# Designing a minibinder against the PSG5 V-type domain

A beta-sheet face with exposed aliphatic and aromatic side chains poses a mixed chemical problem. A binder has to cover the nonpolar surface while accommodating the polar side chains and backbone groups around it. Here that face belongs to the Ig-like V-type domain of human pregnancy-specific beta-1-glycoprotein 5 (PSG5), and the binder has 77 residues.

Target sequence: QVTIEALPPKVSEGKDVLLLVHNLPQNLAGYIWYKGQLMDLYHYITSYVVDGQINIYGPAYTGRETVYSNASLLIQNVTREDAGSYTLHIIKRGDRTRGVTGYFTFNLYL

Starting binder: QSRPLKGFRLDLSGARDQAPAEELRIVLRFFRDAARALGSRELLREIRRIAREIKEAQPERFASVSDEEIDRILAEQ

Predicted starting complex, target first:
């Protein structure tokens, strides 16, 4: 079961945060990060395609996000707009899978 | 709320020494799988549009990827 934690656990505006992913399944095609709880085009931040090691950036990408091969997401210079919910959609290889979804929420600390 | 549209951007410079045409095929297959998982025909339409724009902007780099192949890849499975 995929889990997500923030490093550091308490993040302040202007600092960096890593959303570290644990228990990533094997045999995956890639993953997509979304801002919020909805997985639609307007909330698509960035993704990573394992084949070819390709990054794809979506409409919610601010230029401050980096996704790594382990699915973890770095957000640099965090703003108030960055706080809130995030959804990770992991796409597994195979024709009928819906993949795996992880959810995470963080708030800023003073 | 209007679409702010920026659309999607592909960073094709970070891969190994793969030909740009093969990188585009990889991206198309990934989005096919993602769109199927989400049930999103809109994602498929946007990816088709972007792929054609990429080809038109750099026809020599993507000469081996026809519009018919783009459509075929996105329609598979």
């Amino acid at each position: 079961q995929v889990t997500i934690e923030a490093l550091p656990p308490k993040v302040s505006e202007g600092k960096d945060v890593l959303l570290l992913v644990h228990n990533l399944p094997q045999n995956l095609a890639g993953y997509i990060w979304y801002k919020g709880q909805l997985m639609d085009l307007y909330h698509y931040i960035t993704s990573y395609v394992v084949d070819g090691q390709i990054n794809i950036y979506g409409p919610a990408y601010t230029g401050r996000e980096t996704v790594y091969s382990n699915a973890s997401l770095l957000i640099q210079n965090v703003t108030r707009e960055d706080a809130g919910s995030y959804t990770l959609h992991i796409i597994k290889r195979g024709d009928r899978t819906r993949g795996v979804t992880g959810y995470f929420t963080f708030n800023l600390y003073l | 709320q209007s679409r702010p549209l920026k659309g999607f951007r592909l960073d094709l410079s970070g891969a190994r020494d793969q030909a740009p045409a093969e990188e585009l095929r990889i991206v198309l297959r990934f989005f096919r799988d993602a769109a199927r998982a989400l049930g999103s025909r809109e994602l498929l339409r946007e990816i088709r549009r972007i792929a054609r724009e990429i080809k038109e902007a750099q026809p020599e780099r993507f000469a081996s990827v026809s519009d018919e192949e783009i459509d075929r890849i996105l329609a598979e499975q």

All structures are models, and all effects on binding are computed estimates that no experiment has tested. Each mutant is compared with the parent sequence, meaning the best design up to that point. Mutations are always in the binder.

At the start, the binder's first helix lies across the sheet, with its Phe30 among target Ile32, Val49, Ile56 and Ile91. A short binder strand pairs with target Tyr57, and the second helix meets target Leu41.

## The first helix and target His89

The first mutant changes glutamine 18 to lysine, isoleucine 26 to leucine and alanine 37 to aspartate, for a predicted gain. Where Ala37 only touches target Arg98, Asp37 hydrogen-bonds to target His89 and Gly99, with a backbone bond to Arg98 as well. Leu26 keeps its predecessor's partners, target Asp51 and Ile54, and Lys18 makes fuller contact with target Gly52. The new hydrogen bonds are a plausible cause, though the mutations are not separated. All three are carried forward.

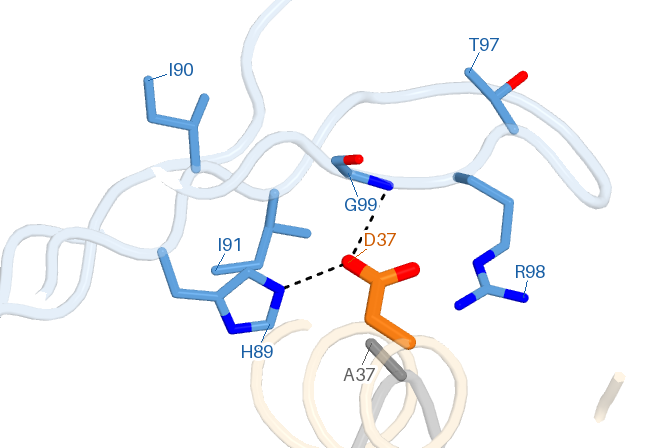
Alanine 37 to aspartate near target His89, Arg98 and Gly99, with the old side chain gray, the new one orange and target residues blue. Here and below, any dashes link polar atoms that lie close in one sampled model; some don't hold up in repeat predictions, and the text doesn't count them.

Changing aspartate 37 to leucine and glutamate 46 to asparagine is strongly disfavored by the calculation. Leu37 still rests on target His89, but its hydrocarbon side chain cannot hydrogen-bond, and the bonds at this position disappear. Asn46 touches target Leu41 just as the glutamate does, which makes position 37 the likelier source of the loss. The parent sequence stays.

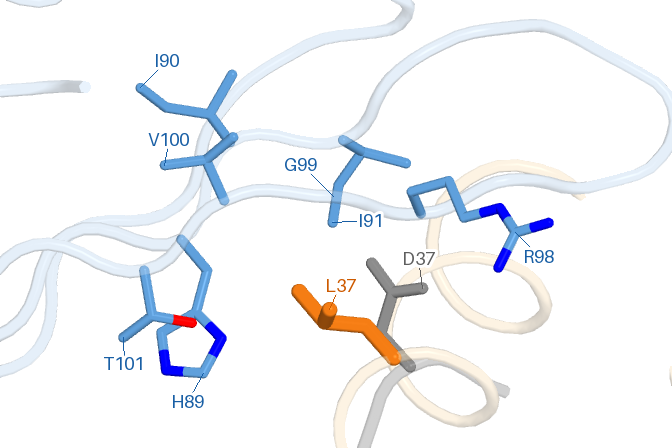
Aspartate 37 to leucine beside target His89, Ile91 and Gly99.

## The central sheet and the adjoining loop

With phenylalanine 30 to tyrosine and aspartate 33 to serine, the predicted effect is negative. Tyr30 keeps the phenylalanine's contacts, reaches target Ile56 and hydrogen-bonds to the backbone of target Tyr31. Either residue at position 33 only grazes target Ile91. The added contacts do not explain the loss, although burying a hydroxyl among nonpolar groups may cost more than one bond repays. Neither mutation is kept.

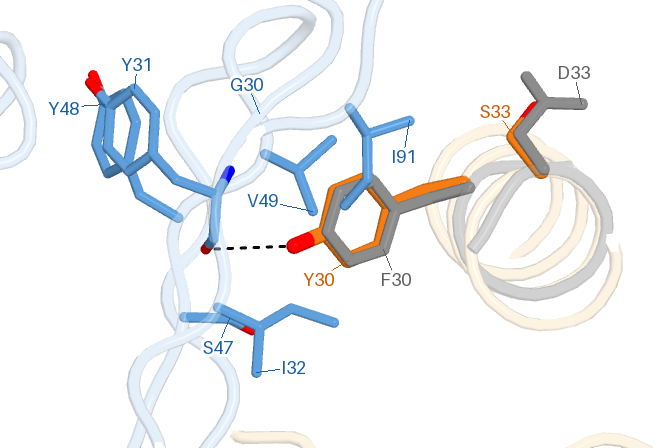
Phenylalanine 30 to tyrosine and aspartate 33 to serine, with target Tyr31, Ile32, Val49 and Ile91.

Arginine 16 to glutamate, paired with phenylalanine 30 to tyrosine, is predicted to be highly deleterious. The tyrosine makes the same contacts as before. In the binder's loop, Arg16 hydrogen-bonds to target Gln53 and its backbone, whereas the shorter, oppositely charged glutamate finds no lasting partner. That may be why this mutant falls further than the previous one, and it too is dropped.

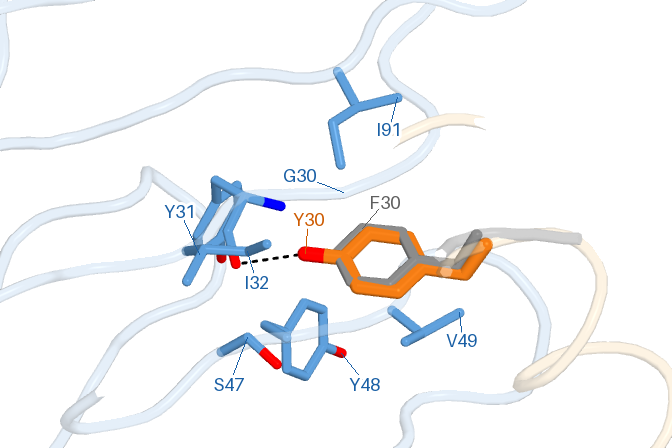
Phenylalanine 30 to tyrosine among target Gly30, Tyr31, Ile32 and Val49.

## Target Leu41 and the strand edge

Glutamate 23 to glutamine and isoleucine 47 to leucine are together predicted to be beneficial. Position 23 loosens its contact with target Ile54, while Leu47 reaches target Leu41, which the isoleucine does not steadily touch. Branching further from the backbone may suit that reach. Binder Asp11 and Ala15 also gain backbone bonds to target Asn55 and Gly52, although binder Arg16 stops resting on target Gln53. The credit cannot be divided, and this mutant becomes the parent sequence.

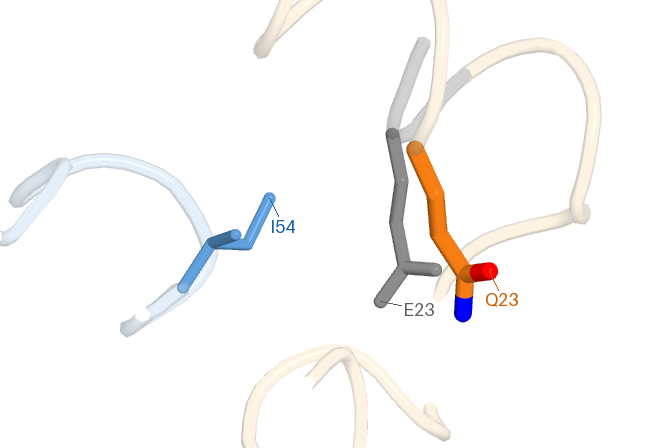
Glutamate 23 to glutamine next to target Ile54.

A mutant with leucine 5 to phenylalanine and isoleucine 50 to histidine is expected to be a weaker binder. In the parent sequence, Leu5 lies against target Leu41 and Tyr42, and Ile50 also covers Leu41. Phe5 moves to target Pro59, which binder Phe8 no longer touches, and the more polar His50 leaves the interface. Thinner cover over target Leu41 is a reasonable explanation. The pair is discarded.

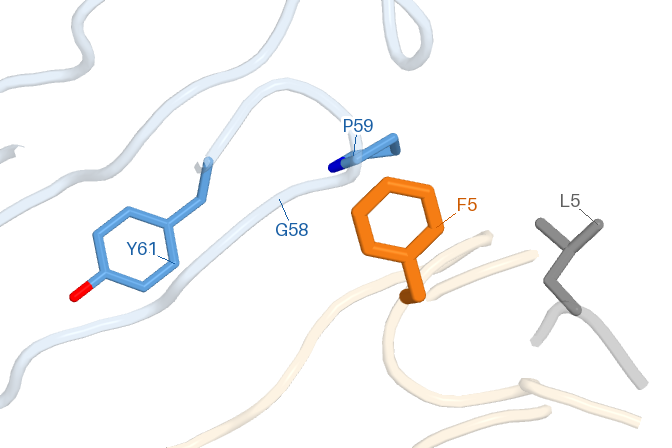
Leucine 5 to phenylalanine near target Gly58, Pro59 and Tyr61, with the old binder overlaid on the new pose.

Arginine 9 to glutamine with isoleucine 50 to methionine gives a large predicted loss, leaving the parent sequence in place. Gln9 preserves both the backbone pairing and the packing with target Tyr57, but flexible Met50 does not hold on to target Leu41. The contacts alone hardly account for so large an effect. Arginine's positive charge, which can interact well with an aromatic ring, may also matter.

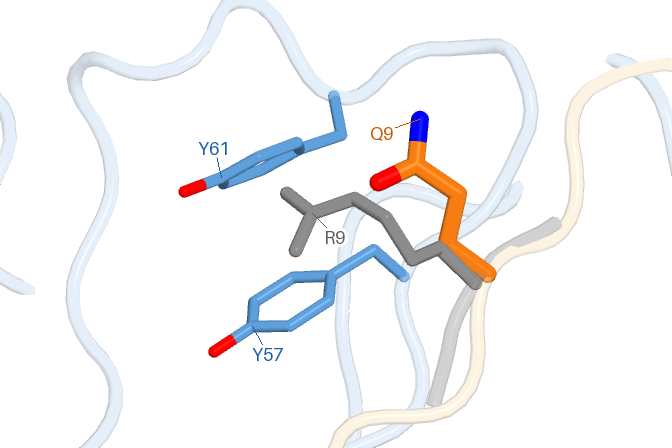
Arginine 9 to glutamine beside target Tyr57 and Tyr61.

## The middle of the interface and its flanks

The calculation strongly disfavors phenylalanine 30 to tyrosine combined with leucine 38 to aspartate. The binder adopts another pose, in which neither position stays in contact with the target. Leu38 ordinarily packs against target Met39 and His89, where a carboxylate would be costly to bury. Since Tyr30 stays seated in the earlier mutants, the aspartate is the more likely cause of the displacement. Neither is retained.

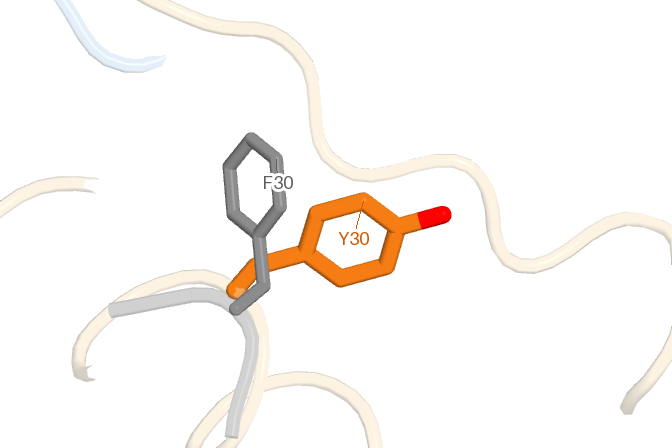
Phenylalanine 30 to tyrosine, with the old binder overlaid on the new pose and no target residue near enough to draw.

For arginine 9 to tryptophan and phenylalanine 30 to isoleucine, the predicted effect is negative. The pose changes here too. Trp9 lies against target Tyr57 and Tyr61 but lacks the backbone bond to Tyr57, and Ile30 holds none of the phenylalanine's contacts. A smaller, branched side chain probably cannot replace the broad ring, though either mutation could shift the binder. The parent sequence is unchanged.

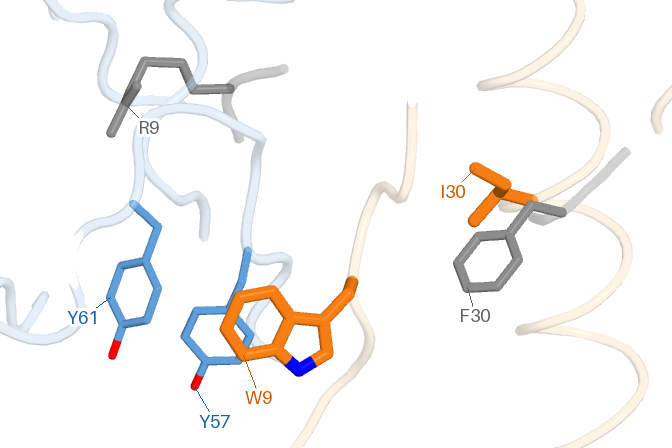
Phenylalanine 30 to isoleucine and arginine 9 to tryptophan, with target Tyr57 and Tyr61 and the old binder overlaid on the new pose.

Three aromatic mutations, leucine 10 to phenylalanine, aspartate 37 to tyrosine and leucine 38 to phenylalanine, produce a large predicted loss. Phe10 keeps contact with target Ile56. Tyr37 spreads over target Met39, His89 and Arg98 and still bonds to the Gly99 backbone, but the hydrogen bond to His89 is gone. Phe38 turns from His89 toward target Tyr34, Asp40 and Leu41. The extra packing seemingly does not make up for what is lost at His89, and the mutant is set aside.

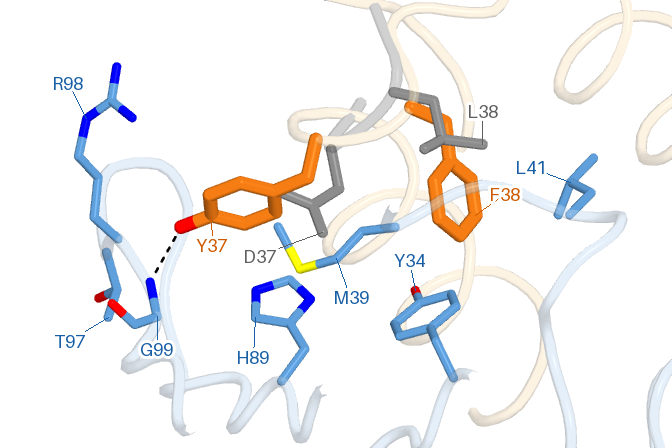
Aspartate 37 to tyrosine and leucine 38 to phenylalanine near target Tyr34, Met39 and His89, with the old binder overlaid on the new pose.

## The binder's loops and target Ile54

Serine 13 to glutamate with proline 59 to glycine is favored by the calculation. Both are binder loop positions with no sustained target contact before or after, and the only change at the interface is that binder Phe8 leaves target Ile56. The contacts do not explain the gain, which might reflect overall charge or loop flexibility. Both mutations enter the parent sequence.

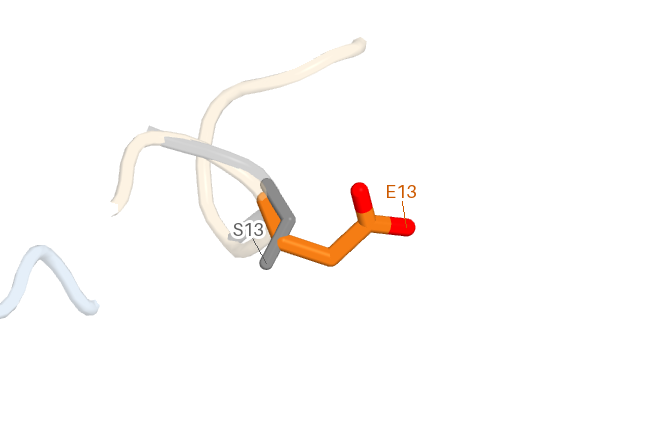
Serine 13 to glutamate, with no target residue close enough to be shown.

Leucine 12 to lysine and leucine 26 to lysine are jointly predicted to be deleterious. Both leucines pack against target Ile54. Lys26 remains there and adds a salt bridge to target Asp51, but Lys12 loses contact, and binder Ala15 gives up its packing and its backbone bond to target Gly52. An exposed ion pair is probably poor compensation for loosening this loop. The leucines stay.

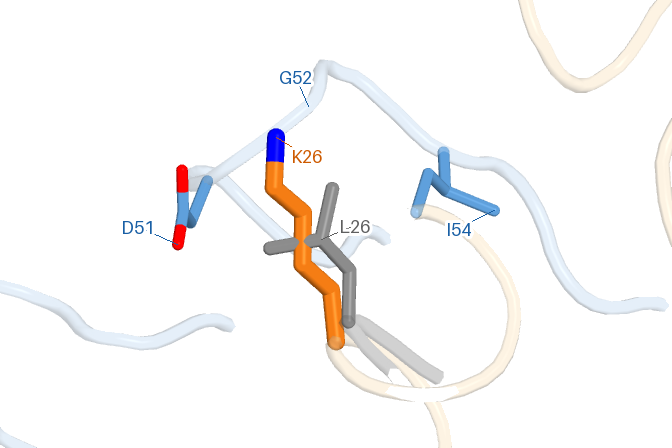
Leucine 26 to lysine beside target Asp51, Gly52 and Ile54.

## Target Tyr57, Ile91 and their surroundings

The mutant carrying arginine 9 to methionine and alanine 34 to glutamine is expected to be a much weaker binder. In the parent sequence, Arg9 pairs with target Tyr57 and Ala34 sits against target Ile91. The mutant has no reliably modeled position on the target, so its contacts cannot be read. Glutamine may be too large for the alanine's space, and methionine removes a charge. Both are dropped.

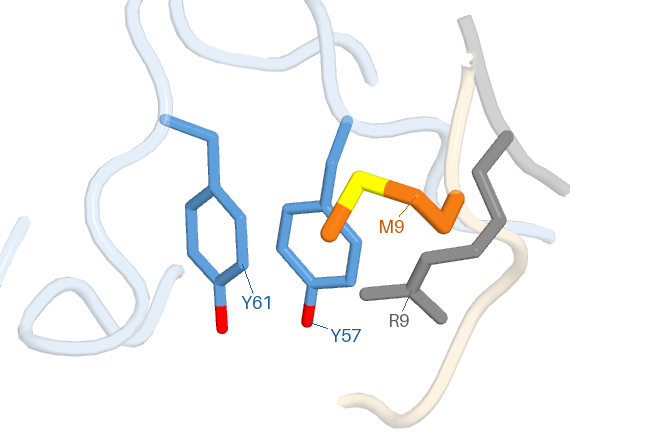
Arginine 9 to methionine near target Tyr57 and Tyr61.

A predicted loss follows from aspartate 37 to glutamine, leucine 43 to aspartate and isoleucine 50 to histidine. The longer Gln37 abandons target His89 and bonds to the backbone of target Lys92. His50 does touch target Leu41 this time, but Asp43 does not, and binder Glu46 and Leu47 also come away from it. Disruption of either patch could be responsible, and the parent sequence stands.

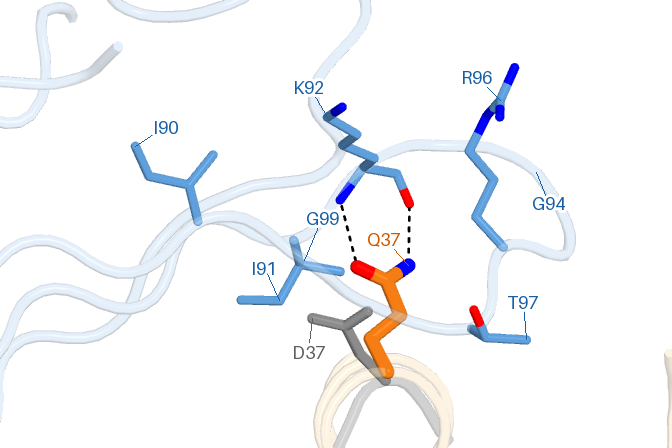
Aspartate 37 to glutamine near target Ile91, Lys92 and Gly99.

Glycine 7 to leucine with phenylalanine 31 to tyrosine is heavily disfavored by the calculation. Like the glycine, Leu7 only brushes target Tyr57, Gly58 and Pro59. Tyr31 keeps target Ile56 and adds Tyr44, while binder Leu47 loses target Leu41. These modest changes leave the size of the loss unexplained, though a strained loop or an unpaired hydroxyl could contribute. Neither mutation is adopted.

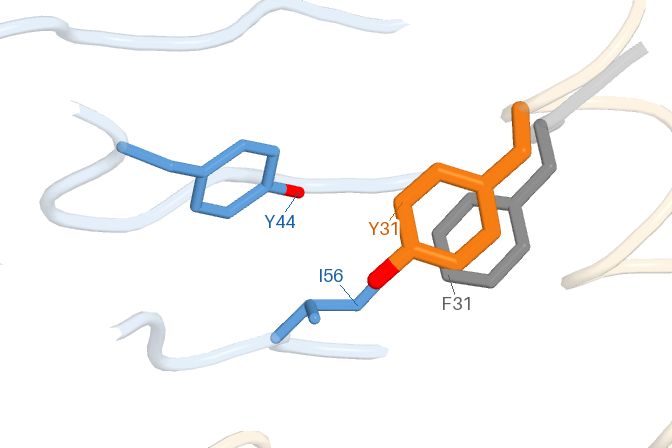
Phenylalanine 31 to tyrosine beside target Tyr44 and Ile56.

With phenylalanine 30 to valine, alanine 34 to serine and aspartate 37 to asparagine, the predicted effect is negative. Of the ring's partners, Val30 retains only target Val49. Ser34 gains a hydrogen bond to target His89, but neutral Asn37 loses the aspartate's bonds and merely touches target Gly99. The serine apparently cannot offset the changes around it, so the parent sequence is kept.

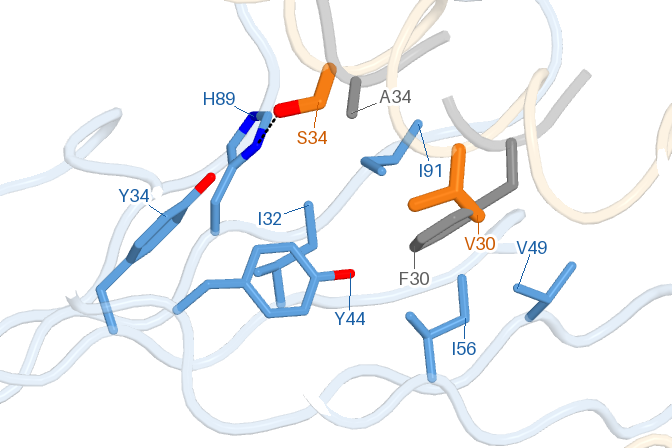
Phenylalanine 30 to valine and alanine 34 to serine among target Ile32, Val49, His89 and Ile91.

## The complex as a whole

The best design carries glutamate 13, lysine 18, glutamine 23, leucine 26, aspartate 37, leucine 47 and glycine 59 in place of the starting residues. It is expected to be a much stronger binder than the start, and its interface is modeled with confidence.

Final binder: QSRPLKGFRLDLEGARDKAPAEQLRLVLRFFRDAARDLGSRELLRELRRIAREIKEAQGERFASVSDEEIDRILAEQ

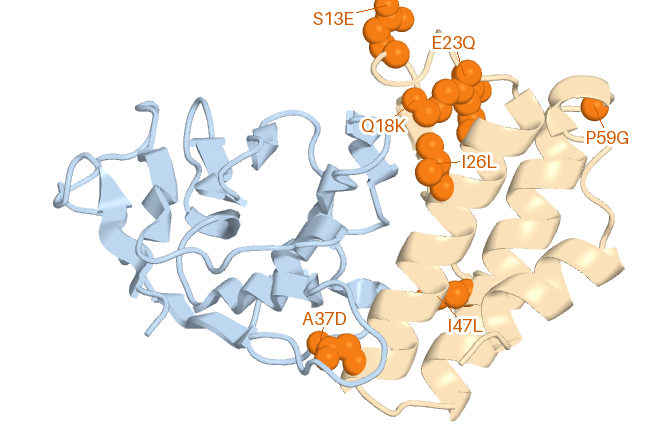
The final complex, with the target pale blue, the binder pale orange and side chains that differ from the start as orange spheres.

Every mutant combines mutations, so preferences at single positions are inferences. The predictions favor phenylalanine at binder position 30 to cover target Ile32, Val49, Ile56 and Ile91, with Phe31 and a small Ala34 alongside. They favor aspartate at binder position 37, bonded to target His89 and Gly99, and leucine beside it at 38.

On the flanks, the predictions favor aliphatic binder residues at 5, 43, 47 and 50 around target Leu41, and at 12 and 26 against target Ile54. Binder Arg9, Asp11 and Ala15 supply backbone bonds to target Tyr57, Asn55 and Gly52, and every mutant that replaces Arg9 is disfavored.

The calculations argue against adding charge to the nonpolar patches, adding a hydroxyl to binder Phe30 or Phe31, shrinking Phe30, or giving up Asp37's bond to target His89. A new hydrogen bond or salt bridge is not enough for a predicted gain when the surrounding packing is lost.